# Redesigning a minibinder against a Flavobacterium dehydrogenase domain

A tyrosine on a target helix, flanked by hydrophobic side chains, marked the site examined here. The target was an aspartate/homoserine dehydrogenase NAD-binding domain-containing protein from Flavobacterium, possibly a single domain of it, and the binder was a 78-residue minibinder. All structures and binding outcomes were computed, with no experimental affinity data behind them.

Target sequence: MNNRINIVLFGIGNVGSALINKVLKERKGLALDNKIDLRFPVITNSSVAFFEKEGVNFSWEANFIQFGIPFKMEDVVQYLHANNISNLIAVDASGDDSLPLDYTKLLKSGFNVVSVNKNATGLPASFKDEVKLAASVHGLEALFLGAPKDSRGEIVQKLFEALVEIAEKQKKIAA

Starting binder: MSRRERRRRAARRIVRRLLRRLRRLLGGEVDSYEFIILLFLERHLDEPGYPTAEELDRIFRVIDRIEAELDALERARR

Predicted starting complex, target first:
């Protein structure tokens, strides 16, 4: 049985789009080699979300353009909860300056958080400590990735590896 | 009344009709993907600050997709 991990992706710019495409390309290998199934049931830009229960496919860009709808953060939580979608990771690949203030809410709602949003580094020094403490209290992960010199490809690879690492930890805990 | 406002009101009427149709089909369950998406659309269409023309185009496409799914479901029940 594959361990399904459901990713909410905030930001489908250069990093987010590359992450989607990498996960889609690697899906069969992850299932066969690791028994992991990474899916994106929700992808967003700053104002619009595309919702798909079984996760996006290789037509995701066209579908986002055609069927994306306005959303609020609580819509994402409500959608996943009402549809019994679990094993959640919120990936912040956006440049949004207010989204980092929601990381604690996402953790309390059952989301692991993985962030490459540079605006998170502009918050008070204790910000990461508070988010990581909240993650620990809920038995979840909060990861801040990326260095100023990292290329887009390096950031995408770090994101991908973090997603797989969280999925592997969830498999081991299920014992 | 502007063209955008006419379209907004038309979209809202269709969303409400589809919500009633879904409630009948599902027996009051609120956990279908279509039902949840229609609730989000209803809220957005009722908010101050009208949807842009582009947002309305997308909303009508979503509405059409949901209606087609419901039509197919009803045919299968017969």
């Amino acid at each position: 049985m594959n361990n399904r991990i459901n990713i909410v992706l905030f930001g489908i710019g250069n990093v987010g789009s590359a992450l989607i495409n990498k996960v889609l390309k690697e899906r069969k290998g992850l299932a066969l080699d690791n028994k992991i199934d990474l899916r994106f049931p929700v992808i967003t830009n700053s104002s619009v979300a595309f919702f798909e229960k079984e996760g996006v496919n290789f037509s995701w860009e066209a579908n986002f353009i055609q069927f994306g709808i306005p959303f609020k953060m609580e819509d994402v939580v409500q959608y996943l909860h009402a549809n019994n979608i679990s094993n959640l990771i919120a990936v912040d690949a956006s440049g949004d300056d207010s989204l980092p203030l929601d990381y604690t809410k996402l953790l309390k709602s059952g989301f692991n958080v993985v962030s490459v949003n540079k605006n998170a580094t502009g918050l008070p020094a204790s910000f990461k400590d508070e988010v990581k403490l909240a993650a620990s209290v809920h038995g979840l992960e909060a990861l801040f990735l990326g260095a100023p010199k990292d290329s887009r490809g390096e950031i995408v690879q770090k994101l991908f590896e973090a997603l797989v690492e969280i999925a592997e930890k969830q498999k081991k805990i299920a014992a | 009344m502007s063209r955008r406002e006419r379209r907004r009101r038309a979209a809202r009427r269709i969303v409400r009709r589809l919500l009633r149709r879904l409630r009948r089909l599902l027996g009051g369950e609120v956990d279908s993907y279509e039902f949840i998406i229609l609730l989000f659309l209803e809220r957005h269409l009722d908010e101050p600050g009208y949807p842009t023309a582009e947002e309305l185009d997308r909303i009508f496409r979503v509405i059409d997709r949901i209606e087609a799914e419901l039509d197919a479901l009803e045919r299968a029940r017969r």

The tyrosine, Y79, formed a largely hydrophobic patch with the target's F51, I69 and A82, bordered by the charged K72 and D75. The binder's second helix covered this patch, while its third lay along the target's Q66, F67 and G68. Each step changed the working design, the best binder up to that point.

## Step 1: D31→N, I36→R, F40→H, R61→M

After D31→N, I36→R, F40→H and R61→M, the binder was predicted to bind far more loosely, and the changes were dropped. No reliable complex emerged. In the starting binder, I36 had rested on the target's Y79 and A82, F40 on its F51, I69, D75 and Y79, and R61 had hydrogen-bonded to its Q66 backbone. Loop residue D31 had only grazed the target. Polar side chains on the hydrophobic patch were a plausible cause, though no single change could be blamed.

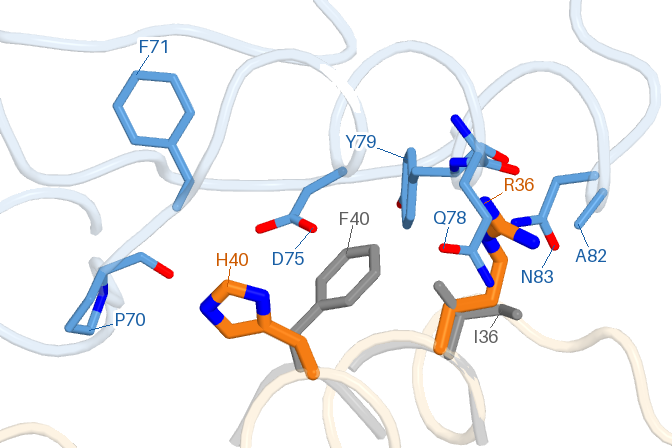
F40→H and I36→R laid onto the earlier pose near target D75, Y79 and A82, with old side chains gray, new ones orange and target residues blue. Throughout, dashed lines are the polar contacts of just the one model drawn; the description keeps to bonds found in a majority of the models.

## Step 2: I37→V, R58→I, R61→H, V62→I

Bearing I37→V, R58→I, R61→H and V62→I, the binder was expected to bind much less strongly, so the working design stood. Its position on the target could not be established. Binder I37 had touched the target's F51, I69 and Y79, and V62 its F67 and I69. Binder R58 and R61 had hydrogen-bonded to the target backbone at G68 and Q66, respectively. Removing both long hydrogen-bond donors may have freed the third helix.

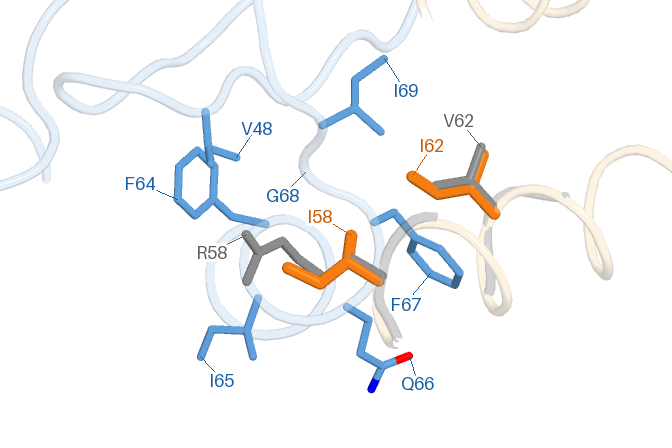
R58→I and V62→I laid onto the earlier pose beside target Q66, F67, G68 and I69.

## Step 3: Y33→A

Variant Y33→A behaved in the prediction as a greatly improved binder and became the working design. The tyrosine, on the second helix, had contacted the target's K53, Y79, N83 and I85. Alanine kept the Y79 contact and added a hydrogen bond from its backbone to N83, while binder F40 gained the target's Q78. The large ring had probably held the helix away from the surface, so a residue with fewer contacts could fit better.

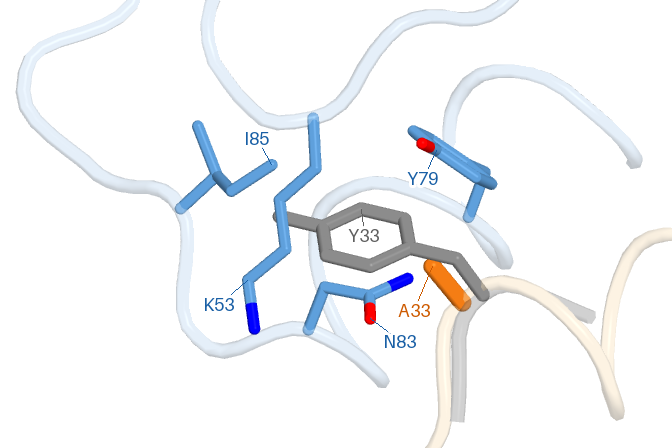
Y33→A among target K53, Y79, N83 and I85.

## Step 4: E47→R, R58→M, R61→S, R65→Q

Carrying E47→R, R58→M, R61→S and R65→Q, the binder was probably far weaker than the working design, and it was set aside. The modelling gave no dependable pose. Binder E47 had formed a salt bridge with the target's K72, and R65 with its E52. R58 and R61 had supplied the hydrogen bonds to the target backbone. One charge was reversed and the third helix lost its interface arginines, but these effects could not be separated.

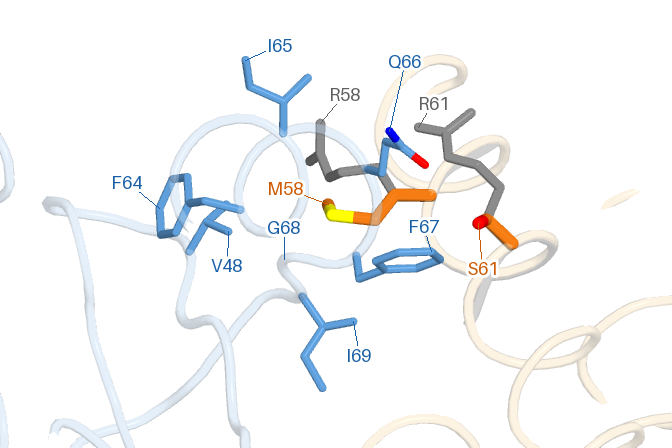
R58→M and R61→S laid onto the earlier pose near target Q66, F67 and G68.

## Step 5: S32→R

On this prediction, S32→R would leave binding about the same, and it was not adopted at this step. Both serine and arginine, near the start of the second helix, only brushed the target's N83. The longer side chain found no new partner.

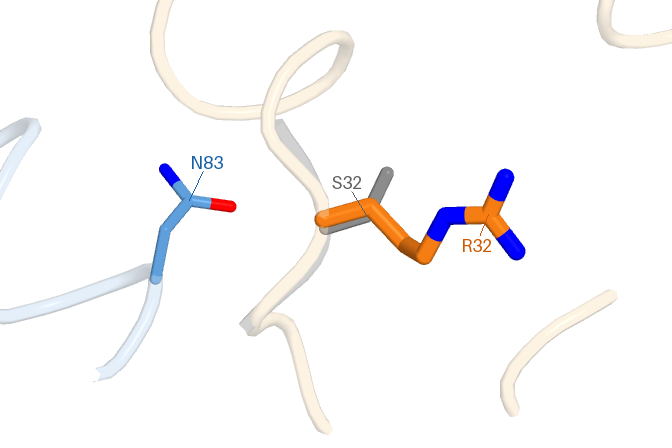
S32→R next to target N83.

## Step 6: V62→Q

In terms of predicted binding, V62→Q was a step backward, and valine stayed. On the third helix, valine had sat against the target's F67. Glutamine hardly reached that ring, and binder R58 lost its packing against the target's Q66. A compact hydrophobic side chain apparently suited this aromatic neighbor better than a flexible amide.

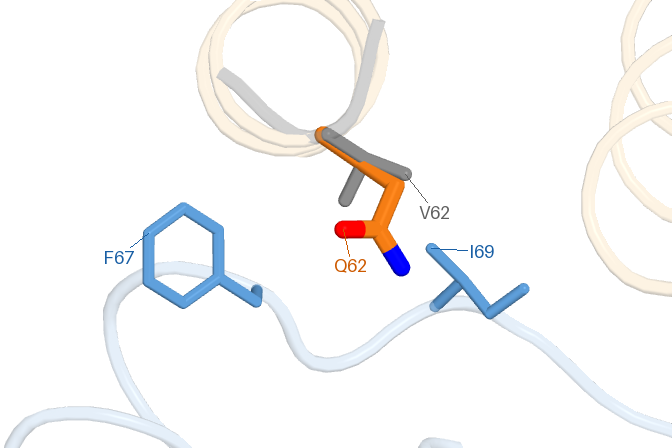
V62→Q beside target F67 and I69.

## Step 7: I37→A

After I37→A, the binder likely bound far more loosely, so isoleucine was retained. It had bridged the target's F51, I69 and Y79, and with alanine no trustworthy complex was obtained. A methyl group presumably left this hydrophobic hollow unfilled. Trimming to alanine thus had opposite effects at binder positions 33 and 37, one helical turn apart.

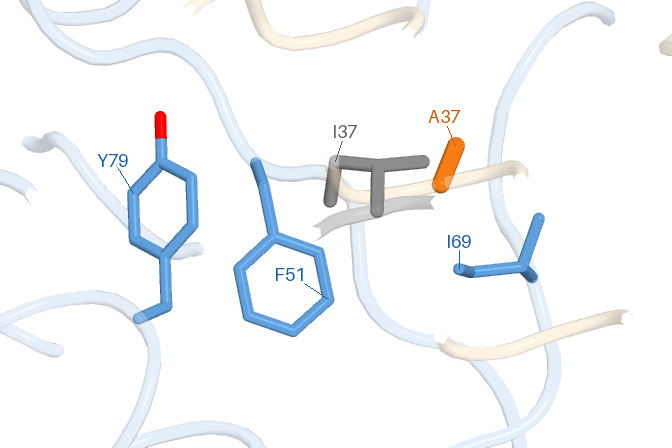
I37→A facing target F51, I69 and Y79.

## Step 8: F40→T, L41→I, R43→K, V62→G

Bearing F40→T, L41→I, R43→K and V62→G, the binder was modelled as binding much less strongly and was not kept. T40 touched the target's I69 and D75 but gave up F51, Q78 and Y79. G62 lost the target's F67, as did binder R61. I41 still met the target's I69, and K43 preserved the salt bridge to its D75. New contacts, including one from binder R58 to the target's F64 backbone, did not compensate. Lost hydrophobic bulk at 40 and 62 seemed the likeliest cause.

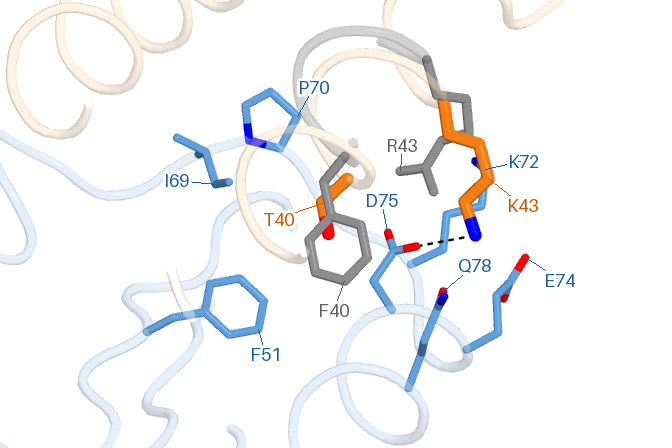
F40→T and R43→K near target F51, I69, K72 and D75.

## Step 9: F40→R

Variant F40→R came out of the calculation as a severely compromised binder and was discarded. Phenylalanine had lain against the target's F51, D75, Q78 and Y79, whereas the arginine variant had no well-defined pose. Although the target's D75 offered an opposite charge, placing a guanidinium group among aromatic rings probably cost more than any pairing could return.

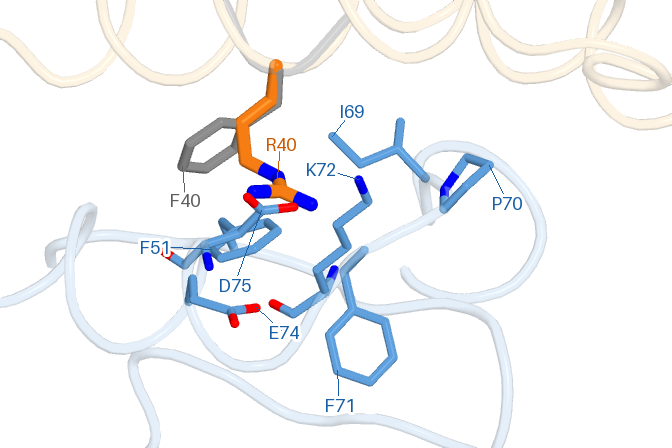
F40→R laid onto the earlier pose near target F51, I69, K72 and D75.

## Step 10: E29→D, S32→R, Y50→K, P51→A

Carrying E29→D, S32→R, Y50→K and P51→A, the binder was probably stronger, and it became the working design. This time R32 hydrogen-bonded to the backbone of the target's A82. Binder F40 gained the target's I69, while E47 lost its salt bridge to K72. Binder loop positions 29, 50 and 51 had no lasting target contact before or after. Since S32→R alone had been neutral, the loop changes may have helped indirectly, but none could be credited individually.

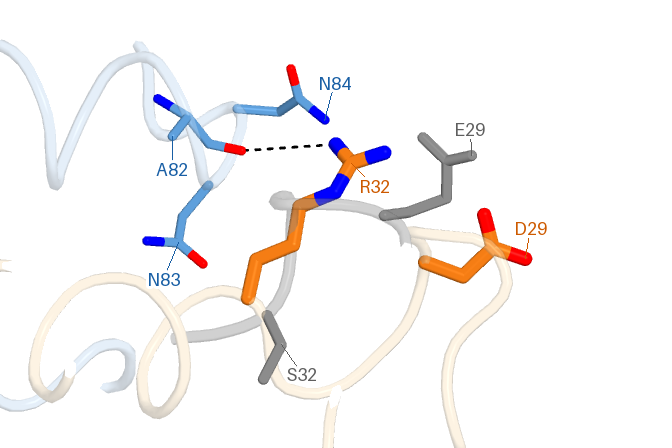
S32→R and E29→D, with target A82, N83 and N84.

## Step 11: I37→V, F40→M

On this prediction, I37→V with F40→M would make little difference to binding, and the working design was left alone. V37 held the target's F51 and Y79 but lost I69. M40 kept the target's F51, I69 and D75, trading Q78 and Y79 for F71. Binder D31 gained a salt bridge to the target's K53 and a hydrogen bond to N83, while A33 lost its own bond to N83. The patch seemed to accept other hydrophobic side chains of sufficient size.

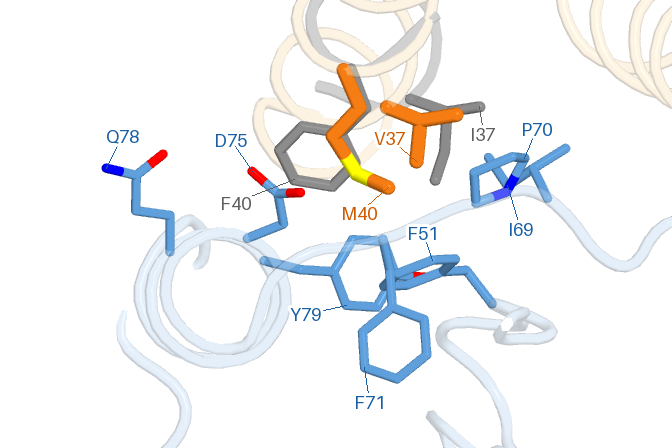
F40→M and I37→V against target F51, I69, F71 and Y79.

## Step 12: F40→Y, E55→D

In terms of computed binding, F40→Y with E55→D was a large step backward, and neither was kept. Y40 hydrogen-bonded to the target backbone at D75 and Y79 but no longer packed against F51, I69, Q78 or Y79. D55, on the third helix, touched the target's P70 as E55 had. Binder K50 also came near the like-charged K72 of the target. The hydroxyl may have drawn the ring out of its hydrophobic seat, although F40→Y was not tested alone.

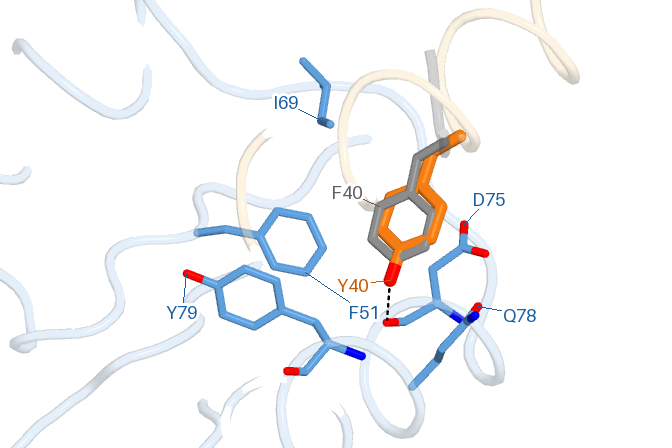
F40→Y among target F51, I69, D75, Q78 and Y79.

## Step 13: A33→W

After A33→W, the binder was expected to bind far more loosely, and alanine remained. Tryptophan still touched the target's Y79, but the backbone hydrogen bond to N83 disappeared. On the third helix, binder R58 lost the target's Q66 and G68 and bonded to its I65 backbone instead. As with the original tyrosine, a bulky ring here seemed to shift the binder's seating.

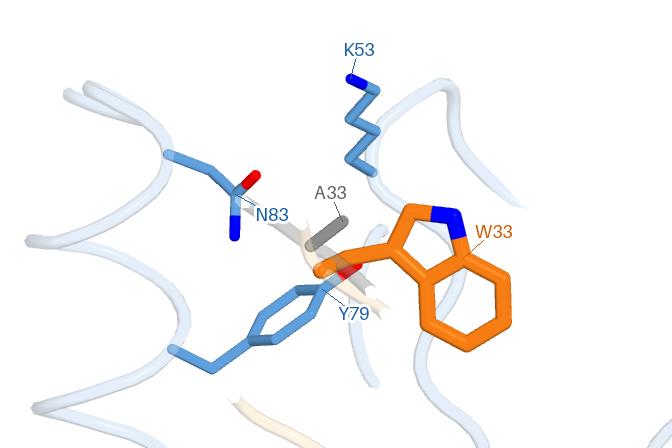
A33→W near target K53, Y79 and N83.

## Step 14: D31→L, F60→N

Bearing D31→L and F60→N, the binder was predicted to bind more strongly and became the working design. Neither position, one in a loop and one on the third helix, made persistent contact with the target before or after. The contacts did not explain the gain.

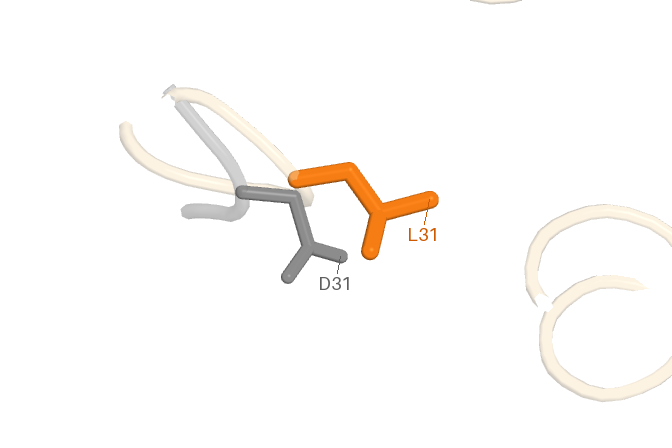
D31→L, with no target residue close enough to be drawn.

## Step 15: L41→I

Variant L41→I behaved computationally as roughly equivalent to the working design, which kept leucine. Both isomers met the target's I69 from the second helix, although binder I37 lost its own I69 contact in the variant. The position appeared tolerant of either branching pattern.

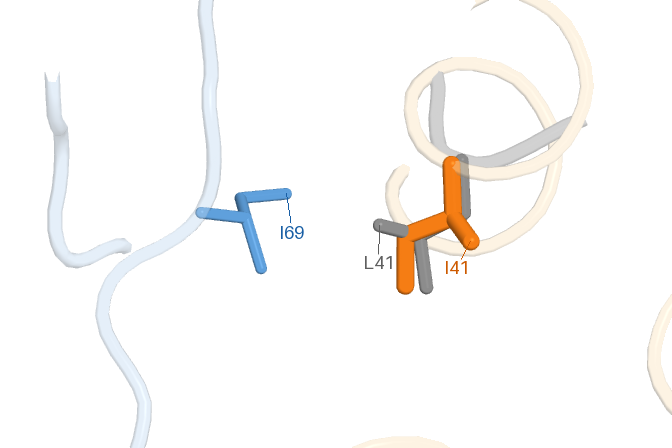
L41→I against target I69.

## Step 16: A33→M, R43→V, E55→I, R61→G

Carrying A33→M, R43→V, E55→I and R61→G, the binder was probably much weaker and was not taken forward. No credible pose was found. Binder A33 had fitted against the target's Y79 and N83, R43 had paired with its D75, E55 had touched its P70, and R61 had engaged its Q66 and F67. Added bulk at 33, the lost arginines and a helix-destabilizing glycine could each have contributed.

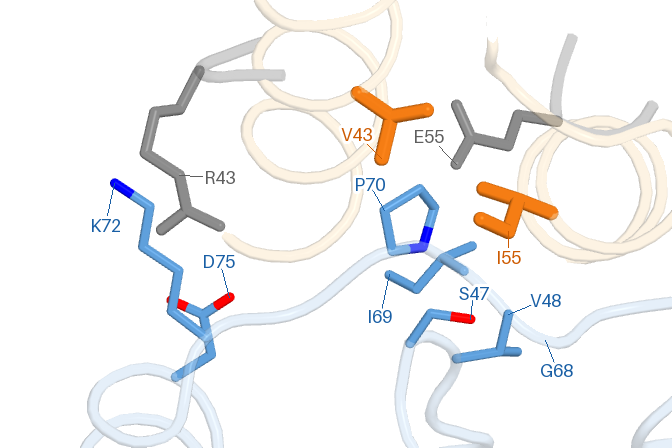
R43→V and E55→I laid onto the earlier pose near target P70, K72 and D75.

## The resulting design

The best design was the one from step 14, carrying E29→D, D31→L, S32→R, Y33→A, Y50→K, P51→A and F60→N. It was predicted to bind far better than the starting binder, with a confidently modelled interface.

Final binder: MSRRERRRRAARRIVRRLLRRLRRLLGGDVLRAEFIILLFLERHLDEPGKATAEELDRINRVIDRIEAELDALERARR

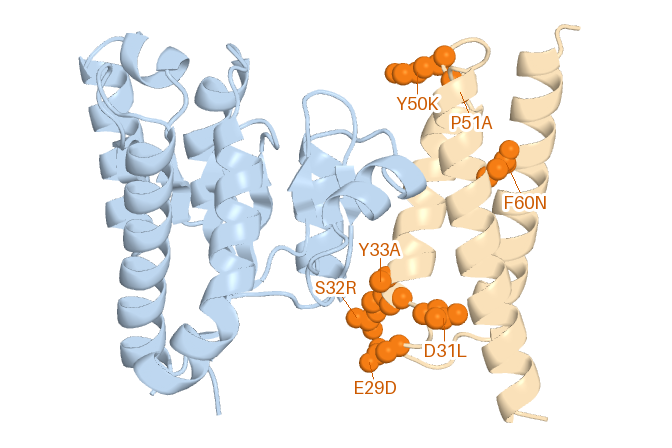
The final complex, with the target pale blue, the binder pale orange and side chains that differ from the start as orange spheres.

## What the predictions favored at this site

The predictions favored a hydrophobic second-helix face over the target's F51, I69, Y79 and A82, supplied by binder I36, I37, F40 and L41. Position 33 did best small, with its backbone close to the target's N83. Isoleucine at 37 and phenylalanine at 40 served well, and valine and methionine were tolerated there as a pair. Position 41 accepted leucine or isoleucine, and 62 preferred valine to glutamine against the target's F67.

Around this core, binder R32, R58 and R61 bonded to the target backbone at A82, G68 and Q66, and R43 paired with its D75. Every variant that replaced R58 or R61 fared far worse in the predictions, though always alongside other changes. The clearest things to avoid were a large ring at 33, alanine at 37 and arginine at 40. Other polar residues at 40 also looked unfavorable, even when they added hydrogen bonds.